Student: A proline sits exposed on a helix of this target, a bacterial GNAT family acetyltransferase, and a nanobody is modelled against it. Here are both chains, numbered sequentially rather than by an antibody scheme.

Target: MEIRDVTSADIPAAVILWSRVGLTRPWNPPETDLQRALDGPTSTVLGAFDGERGLVGTAMVGHDGHRGWIYYLAVDSGHRSTGLGRQLMAAAETWLRAEGAVKVQLMIRSGNDAVLGFYDHLGYEDSDVQVRSKWLDR

Starting nanobody: QVQLQESGGGLVQAGGSLRLSCAASAATVSINLMGWYRQAPGKERAAAAAAARDGDTYAADSVKGRFTISRDNAKNTVYLQMNSLKPEDTAVYYCAAYTYGGRAKYYWGQGTQVTVSS

The predicted pose of the binder on its target:
């Protein structure tokens, strides 16, 4: 298993993986987000590459001058319960530490309580905040 | 080493159709992903469509509903059916294959020109 930055050539593999695991939505095209994360000076997308199956996991990671953030944590169904999710999170945290970040945050969709134990075990705590959003292109 | 042979490009009027094919000639390796990338004049190369070995596919938003990718794993061949072609589809289309072998390794064809006249 190799964990490295994905490249623009990897976009189809990453989008296929994200669709398989239910991370894509019709109103939020993922390839634009991926390309911007790769192009940006304060962000990247890490990929886990299996010599037999190819791209089997991702983590999008970046920082905004205040906090680190993780998005698009994806693990192929055949690699769940193998520790790959933990490995991807550890790699993202290592990347953020090298970038000078001291705190990392993520969002968990309402109703996805099944993953709370996973993040709790990794030391992620409830931030006791609400996320508010507004579309800027509508 | 994998060599890719593209065919099927050409000149077509807007609204027309073309079918591209790409065969991998060194098929002793397993090919995880095969697909088509295109480079329009003055633009960077971008993915158009791709097919994983297990049948899952990708299509860029700009071609969804118009382009259909299919793959014959026994022949290591990928096909791109391009319908309802538009002048903005004009580009050099490159076949690409990703092989097993640790780090992701992409092999590229020489490219085939698709020109859509208005």
């Amino acid at each position: 298993m190799e964990i490295r930055d994905v490249t623009s050539a990897d976009i189809p593999a990453a989008v296929i993986l994200w669709s398989r695991v239910g991370l894509t939505r019709p109103w939020n095209p993922p390839e634009t987000d991926l390309q911007r994360a790769l192009d940006g000076p304060t962000s990247t997308v890490l990929g886990a590459f299996d010599g037999e199956r190819g791209l089997v996991g991702t983590a999008m990671v970046g920082h905004d001058g205040h906090r680190g953030w993780i998005y698009y944590l994806a693990v192929d169904s055949g690699h769940r319960s193998t520790g790959l999710g933990r490995q991807l999170m550890a790699a993202a945290e290592t990347w953020l530490r090298a970038e000078g970040a001291v705190k990392v945050q993520l969002m968990i969709r309402s109703g996805n309580d099944a993953v709370l134990g996973f993040y709790d075990h990794l030391g992620y705590e409830d931030s006791d905040v609400q996320v508010r959003s507004k579309w800027l292109d509508r | 080493q994998v060599q890719l042979q593209e065919s099927g490009g050409g000149l077509v009027q807007a609204g027309g159709s073309l079918r591209l094919s790409c065969a991998a000639s060194a098929a002793t390796v397993s090919i995880n992903l095969m697909g088509w990338y295109r480079q329009a004049p003055g633009k960077e190369r971008a993915a158009a469509a791709a097919a994983a070995r297990d049948g899952d596919t990708y299509a860029a938003d700009s071609v969804k509903g118009r382009f259909t990718i299919s793959r014959d794993n026994a022949k290591n061949t990928v096909y791109l059916q391009m319908n309802s072609l538009k002048p903005e589809d004009t580009a050099v289309y490159y076949c690409a294959a990703y092989t097993y072998g640790g780090r992701a390794k992409y092999y590229w064809g020489q490219g085939t020109q698709v020109t859509v006249s208005s």

What surrounds the proline?

Tutor: That is Pro12, in a helical stretch of the target with Ala9, Asp10, Ala13, Val15, Ile16 and Arg20. Nearby, Gly51 and Glu52 form a loop leading into a strand at Arg53. Every structure and outcome we discuss is a model's prediction, not an experimental result. Each variant is compared with the parent sequence, meaning the best design so far.

Student: The binder's Tyr58, in CDR2, lies against the target's Pro12, Val15 and Ile16. What does Y58M do to affinity?

Tutor: It lowers predicted affinity sharply, and no reliable binding pose emerges. Methionine is hydrophobic too, but a flexible chain probably cannot cover that patch as a broad, rigid ring does.

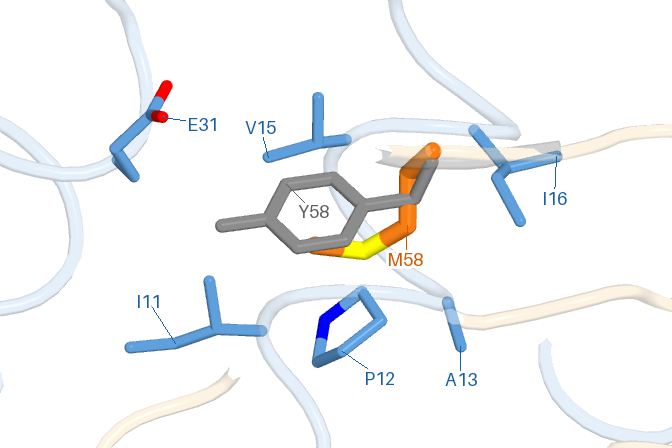
Y58M laid onto the parent's pose near the target's Pro12, Val15 and Ile16, with the old side chain gray, the new one orange and target residues blue. The close-ups each come from a single predicted structure, whose polar contacts are dashed; a bond that most other predictions lack is treated as absent in the text.

Student: Ala52, also in the binder's CDR2, only grazes the target's Ile16 and Arg20. If we introduce A52Y, what happens to binding?

Tutor: Predicted binding increases greatly, and this becomes the parent sequence. Tyr52 rests against both residues, probably filling space that alanine leaves empty. An aromatic ring suits both isoleucine and the long arginine side chain. In CDR3, Gly101 gains a backbone-to-backbone hydrogen bond with the target's Gly51, while Tyr100 loses its bond to the backbone of the target's Glu52.

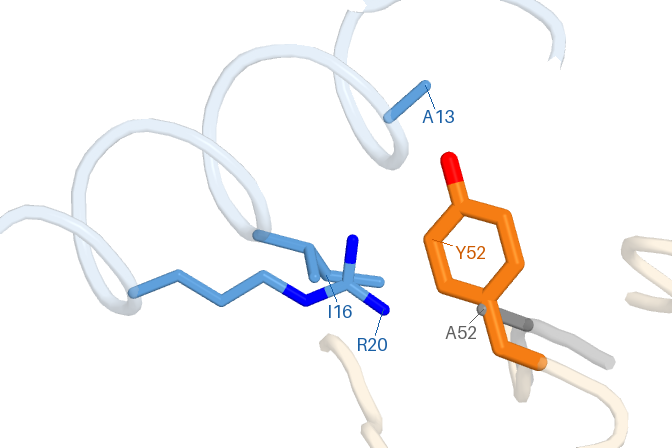
A52Y beside the target's Ala13, Ile16 and Arg20.

Student: In the binder's CDR3, Gly102 has no steady contact, while Tyr106 touches the target's Ala9 and hydrogen-bonds to its backbone and to Asp10. What's the verdict on G102S with Y106E?

Tutor: Unfavorable: predicted binding is far weaker, with no dependable pose. I suspect Y106E, since it alters a contact residue, but the pair alone cannot settle that.

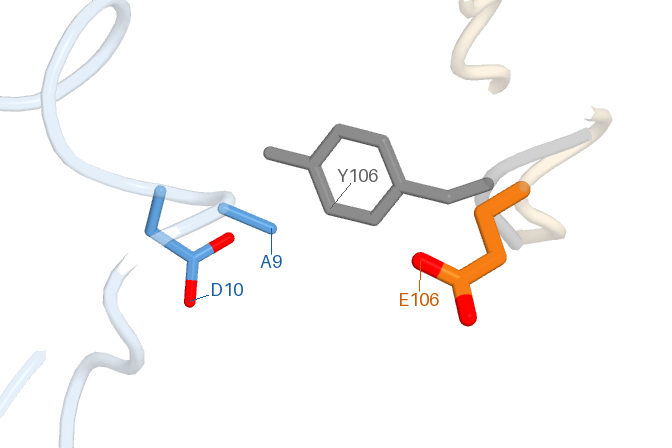
Y106E from the double variant, laid onto the parent's pose by the target's Ala9 and Asp10.

Student: Then what does Y106E alone do, replacing that same ring by Ala9 and Asp10?

Tutor: It also lowers predicted affinity steeply and leaves the pose uncertain, so this mutation is enough to do the damage. Glutamate likely sacrifices the ring's packing while bringing a negative charge near the target's Asp10.

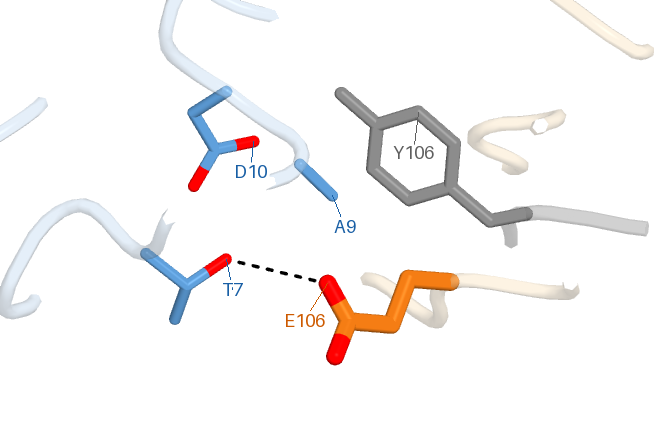
Y106E near the target's Thr7, Ala9 and Asp10.

Student: Suppose we pair G102S with R103K. The binder's Arg103 forms a salt bridge with the target's Glu2 in the starting design, but neither CDR3 position has a steady contact in the parent. What happens?

Tutor: Predicted binding increases, and both mutations join the parent sequence. Neither Ser102 nor Lys103 touches the target consistently, so contacts don't explain the gain, and neither mutation can take the credit alone.

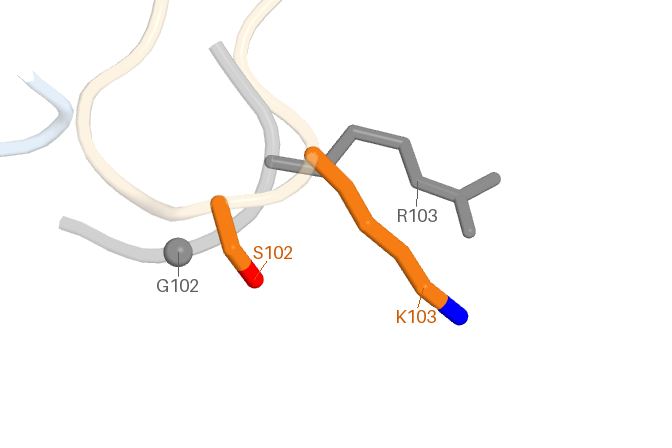
G102S and R103K, with no target residue close enough to be drawn.

Student: The binder's Tyr58 still covers Pro12, Val15 and Ile16, and now also hydrogen-bonds to the target's Glu31. What's the verdict on Y58I?

Tutor: Unfavorable, with much weaker predicted binding and no settled pose. Isoleucine is shorter, branched and without a hydroxyl. As with methionine, being hydrophobic seems insufficient without the ring's shape and reach.

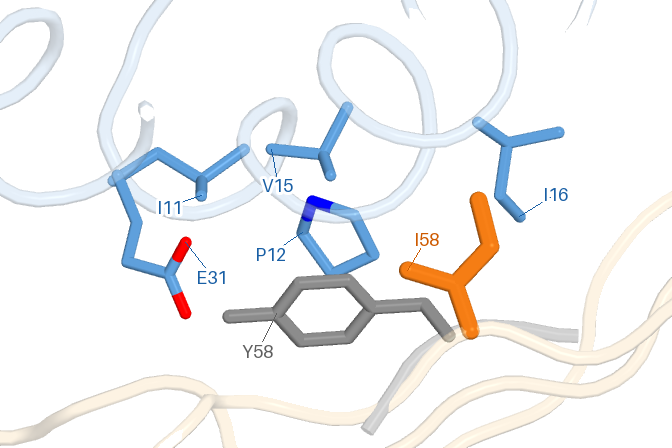
Y58I laid onto the parent's pose near the target's Pro12, Val15, Ile16 and Glu31.

Student: The binder's Tyr106 is packed against, and hydrogen-bonded to, both Ala9 and Asp10. What does Y106D do to affinity?

Tutor: Predicted affinity falls a long way, and the model cannot place the binder with confidence. Like glutamate, aspartate removes the ring and puts an acid near an acid. These variants cannot tell us whether lost packing or repulsion matters more.

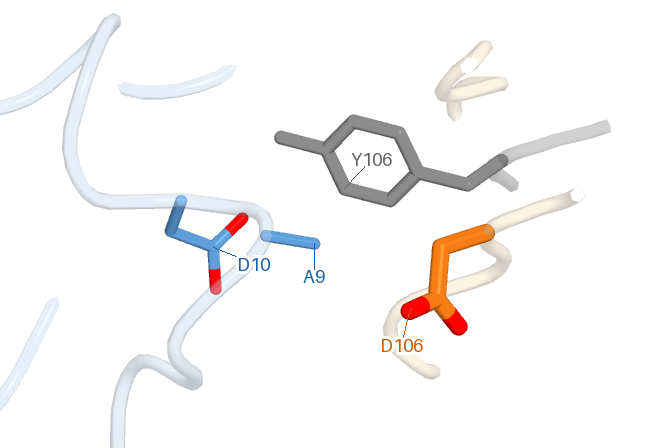
Y106D near the target's Ala9 and Asp10.

Student: Asp56 in the binder's CDR2 touches Ile16 and Arg20, forming a salt bridge with the arginine. Tyr100 in CDR3 leans on the target's Glu52. What happens with D56T plus Y100K?

Tutor: Predicted binding decreases markedly. Thr56 keeps both contacts but trades the salt bridge for a hydrogen bond, Lys100 still touches Glu52, and the binder's Tyr106 stops packing against Asp10. Lysine might look attractive beside glutamate, yet no salt bridge appears. Either mutation, or both, could be responsible.

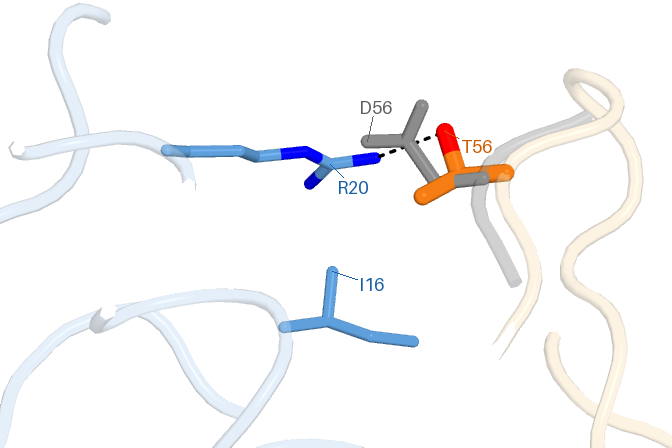
D56T beside the target's Ile16 and Arg20.

Student: What's the verdict on Y58D with Y100S? They replace the binder's ring on Pro12, Val15 and Ile16, with its bond to Glu31, and the ring on Glu52.

Tutor: Unfavorable: far weaker predicted binding, without a trustworthy pose. Aspartate is a poor match for a nonpolar patch near Glu31. That fits the other results at position 58, though Ser100 may contribute.

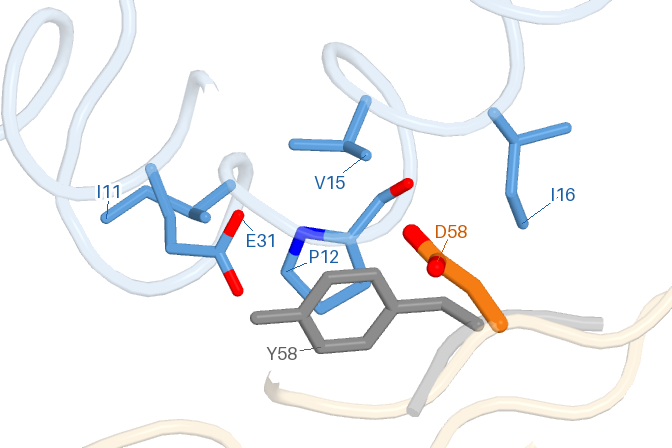
Y58D laid onto the parent's pose near the target's Pro12, Val15, Ile16 and Glu31.

Student: The binder's Tyr100 packs only against the target's Glu52. What does Y100L do to affinity?

Tutor: It raises predicted affinity, so Leu100 enters the parent sequence. Leucine contacts both Glu52 and Arg53 of the target. Although those residues are charged, their side chains have nonpolar stems, and a compact hydrophobic group may fit against them better than tyrosine does.

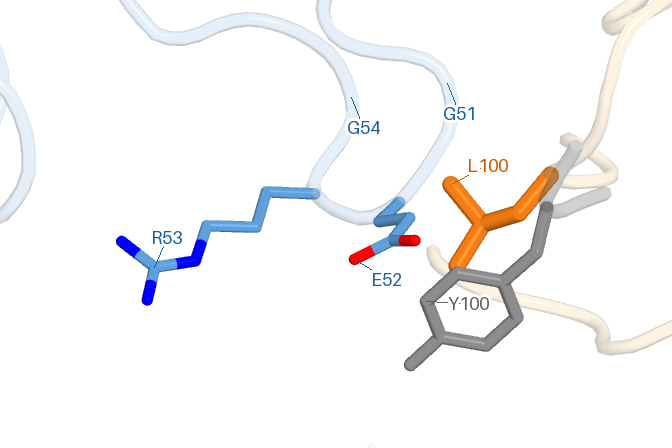
Y100L beside the target's Gly51, Glu52, Arg53 and Gly54.

Student: Suppose D56T comes with Y98A. The binder's Asp56 has its Ile16 contact and Arg20 salt bridge, while Tyr98 in CDR3 just brushes the target's Arg4, Phe49 and Gly54. What happens?

Tutor: Predicted binding decreases heavily, and no convincing pose remains. The earlier variant with Thr56 keeps a pose, which hints that Tyr98 matters more than its light contacts suggest, perhaps by supporting CDR3. Neither mutation is tested alone, so that stays tentative.

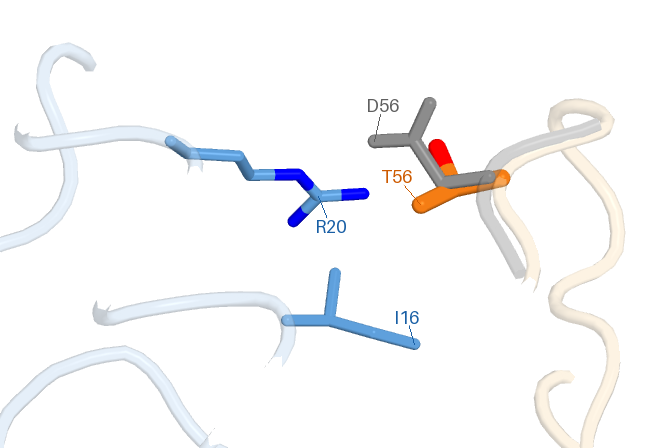
D56T laid onto the parent's pose by the target's Ile16 and Arg20.

Student: What's the verdict on D56S alone, at that same spot against Ile16 and Arg20?

Tutor: Indifferent: no real change in predicted binding, and the parent keeps Asp56. Serine gives up the packing and salt bridge but hydrogen-bonds to the target's Arg20. A negative charge therefore seems dispensable here, and losing it is unlikely to explain the threonine variants by itself.

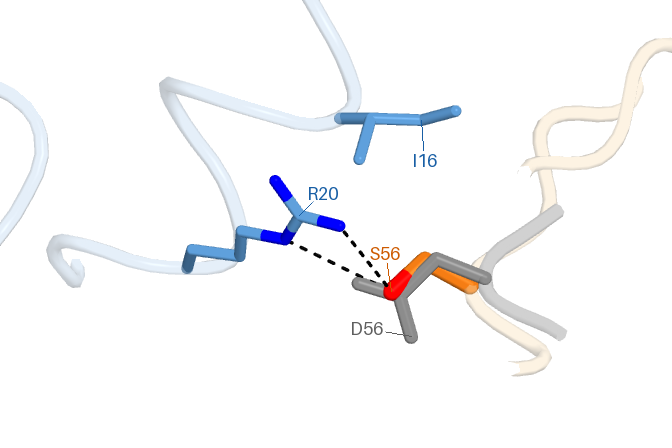
D56S beside the target's Ile16 and Arg20.

Student: Leu33 in the binder's CDR1 lightly touches Pro12, Ala13 and Ile16, and Tyr58 sits on Pro12, Val15 and Ile16. What do L33K and Y58P together do to affinity?

Tutor: They lower predicted affinity severely, leaving no credible pose. Lysine brings charge to a nonpolar surface, while proline removes the aromatic ring and may distort the backbone. Both are plausible causes, and this variant doesn't separate them.

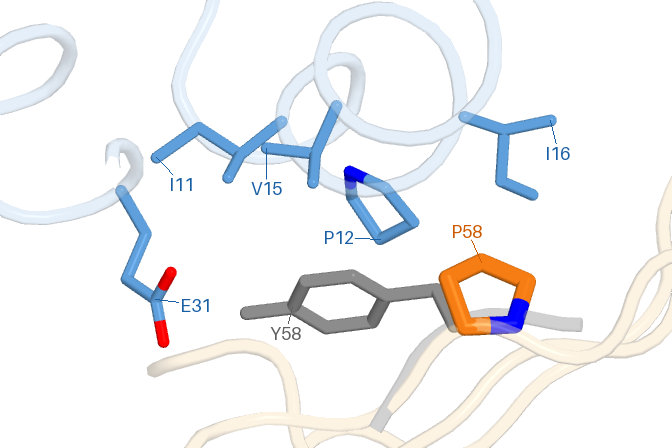
Y58P laid onto the parent's pose near the target's Pro12, Val15 and Ile16.

Student: The binder's Tyr52 rests on Ile16 and Arg20, and Tyr98 skims Arg4, Phe49 and Gly54. If we introduce Y52E and Y98W, what happens?

Tutor: Predicted binding decreases greatly, and the binder's position becomes uncertain. Glutamate could in principle pair with the target's Arg20, but it forfeits the ring that helps so much in A52Y. The bulkier tryptophan may also crowd its surroundings, so the blame cannot be assigned.

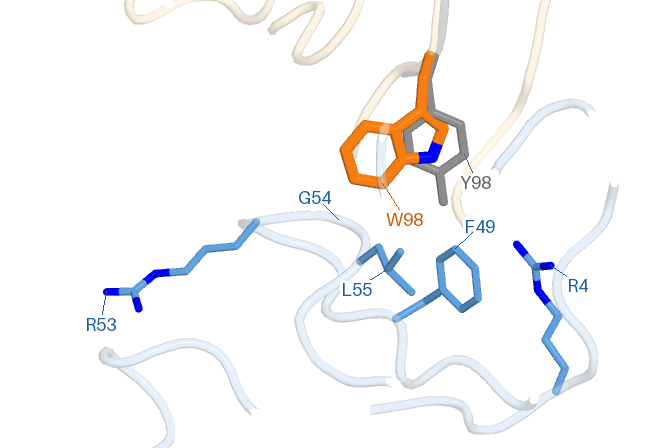
Y98W laid onto the parent's pose near the target's Arg4, Phe49, Arg53 and Gly54.

Student: What's the verdict on D56S with L100Y? The binder's Asp56 contacts Ile16 and Arg20, and Leu100 contacts Glu52 and Arg53.

Tutor: Unfavorable, with far weaker predicted binding. Ser56 hydrogen-bonds to Arg20, Tyr100 touches only Glu52, and the binder's Tyr52 loses its packing against Arg20. Since D56S alone is neutral, the return to tyrosine is the likelier cause, though the mutations may compound each other.

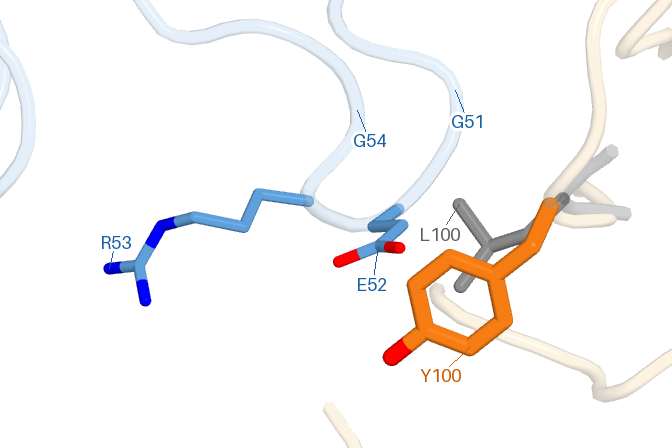
L100Y beside the target's Gly51, Glu52, Arg53 and Gly54.

Student: Which design comes out best overall?

Tutor: The one carrying A52Y, Y100L, G102S and R103K. It has a confidently modelled interface and is predicted to bind far better than the starting nanobody.

Final nanobody: QVQLQESGGGLVQAGGSLRLSCAASAATVSINLMGWYRQAPGKERAAAAAAYRDGDTYAADSVKGRFTISRDNAKNTVYLQMNSLKPEDTAVYYCAAYTLGSKAKYYWGQGTQVTVSS

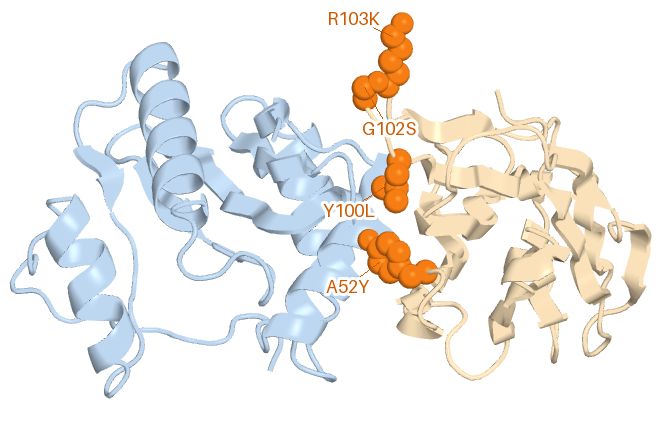
The whole final complex, with the target pale blue, the binder pale orange and side chains that differ from the start as orange spheres.

Student: So what does this target want from a binder?

Tutor: The predictions favor aromatic cover along the helix: the binder's Tyr58 over Pro12, Val15 and Ile16, Tyr52 against Ile16 and Arg20, and Tyr106 packing and hydrogen-bonding at Ala9 and Asp10. The binder's Tyr37, Ala47, Ala50 and Trp108 complete the surface around Ala9 and Pro12, although no variant tests them.

Opposite the target's Arg20, the binder's Asp54 and Asp56 make salt bridges, but serine serves about as well at 56. At the target's loop and strand, the predictions prefer leucine to tyrosine at binder position 100, with Gly101 and Asn32 hydrogen-bonding to the backbone of Gly51 and Arg53 respectively. Ser102 and Lys103 are favored as a pair, for unclear reasons.

The predictions argue against swapping Tyr58 for a nonaromatic side chain, even a hydrophobic one, and against an acid at binder position 106. More tentatively, they favor keeping the binder's Leu33 and Tyr98 and avoiding threonine at 56, since those positions fare poorly only in paired mutations.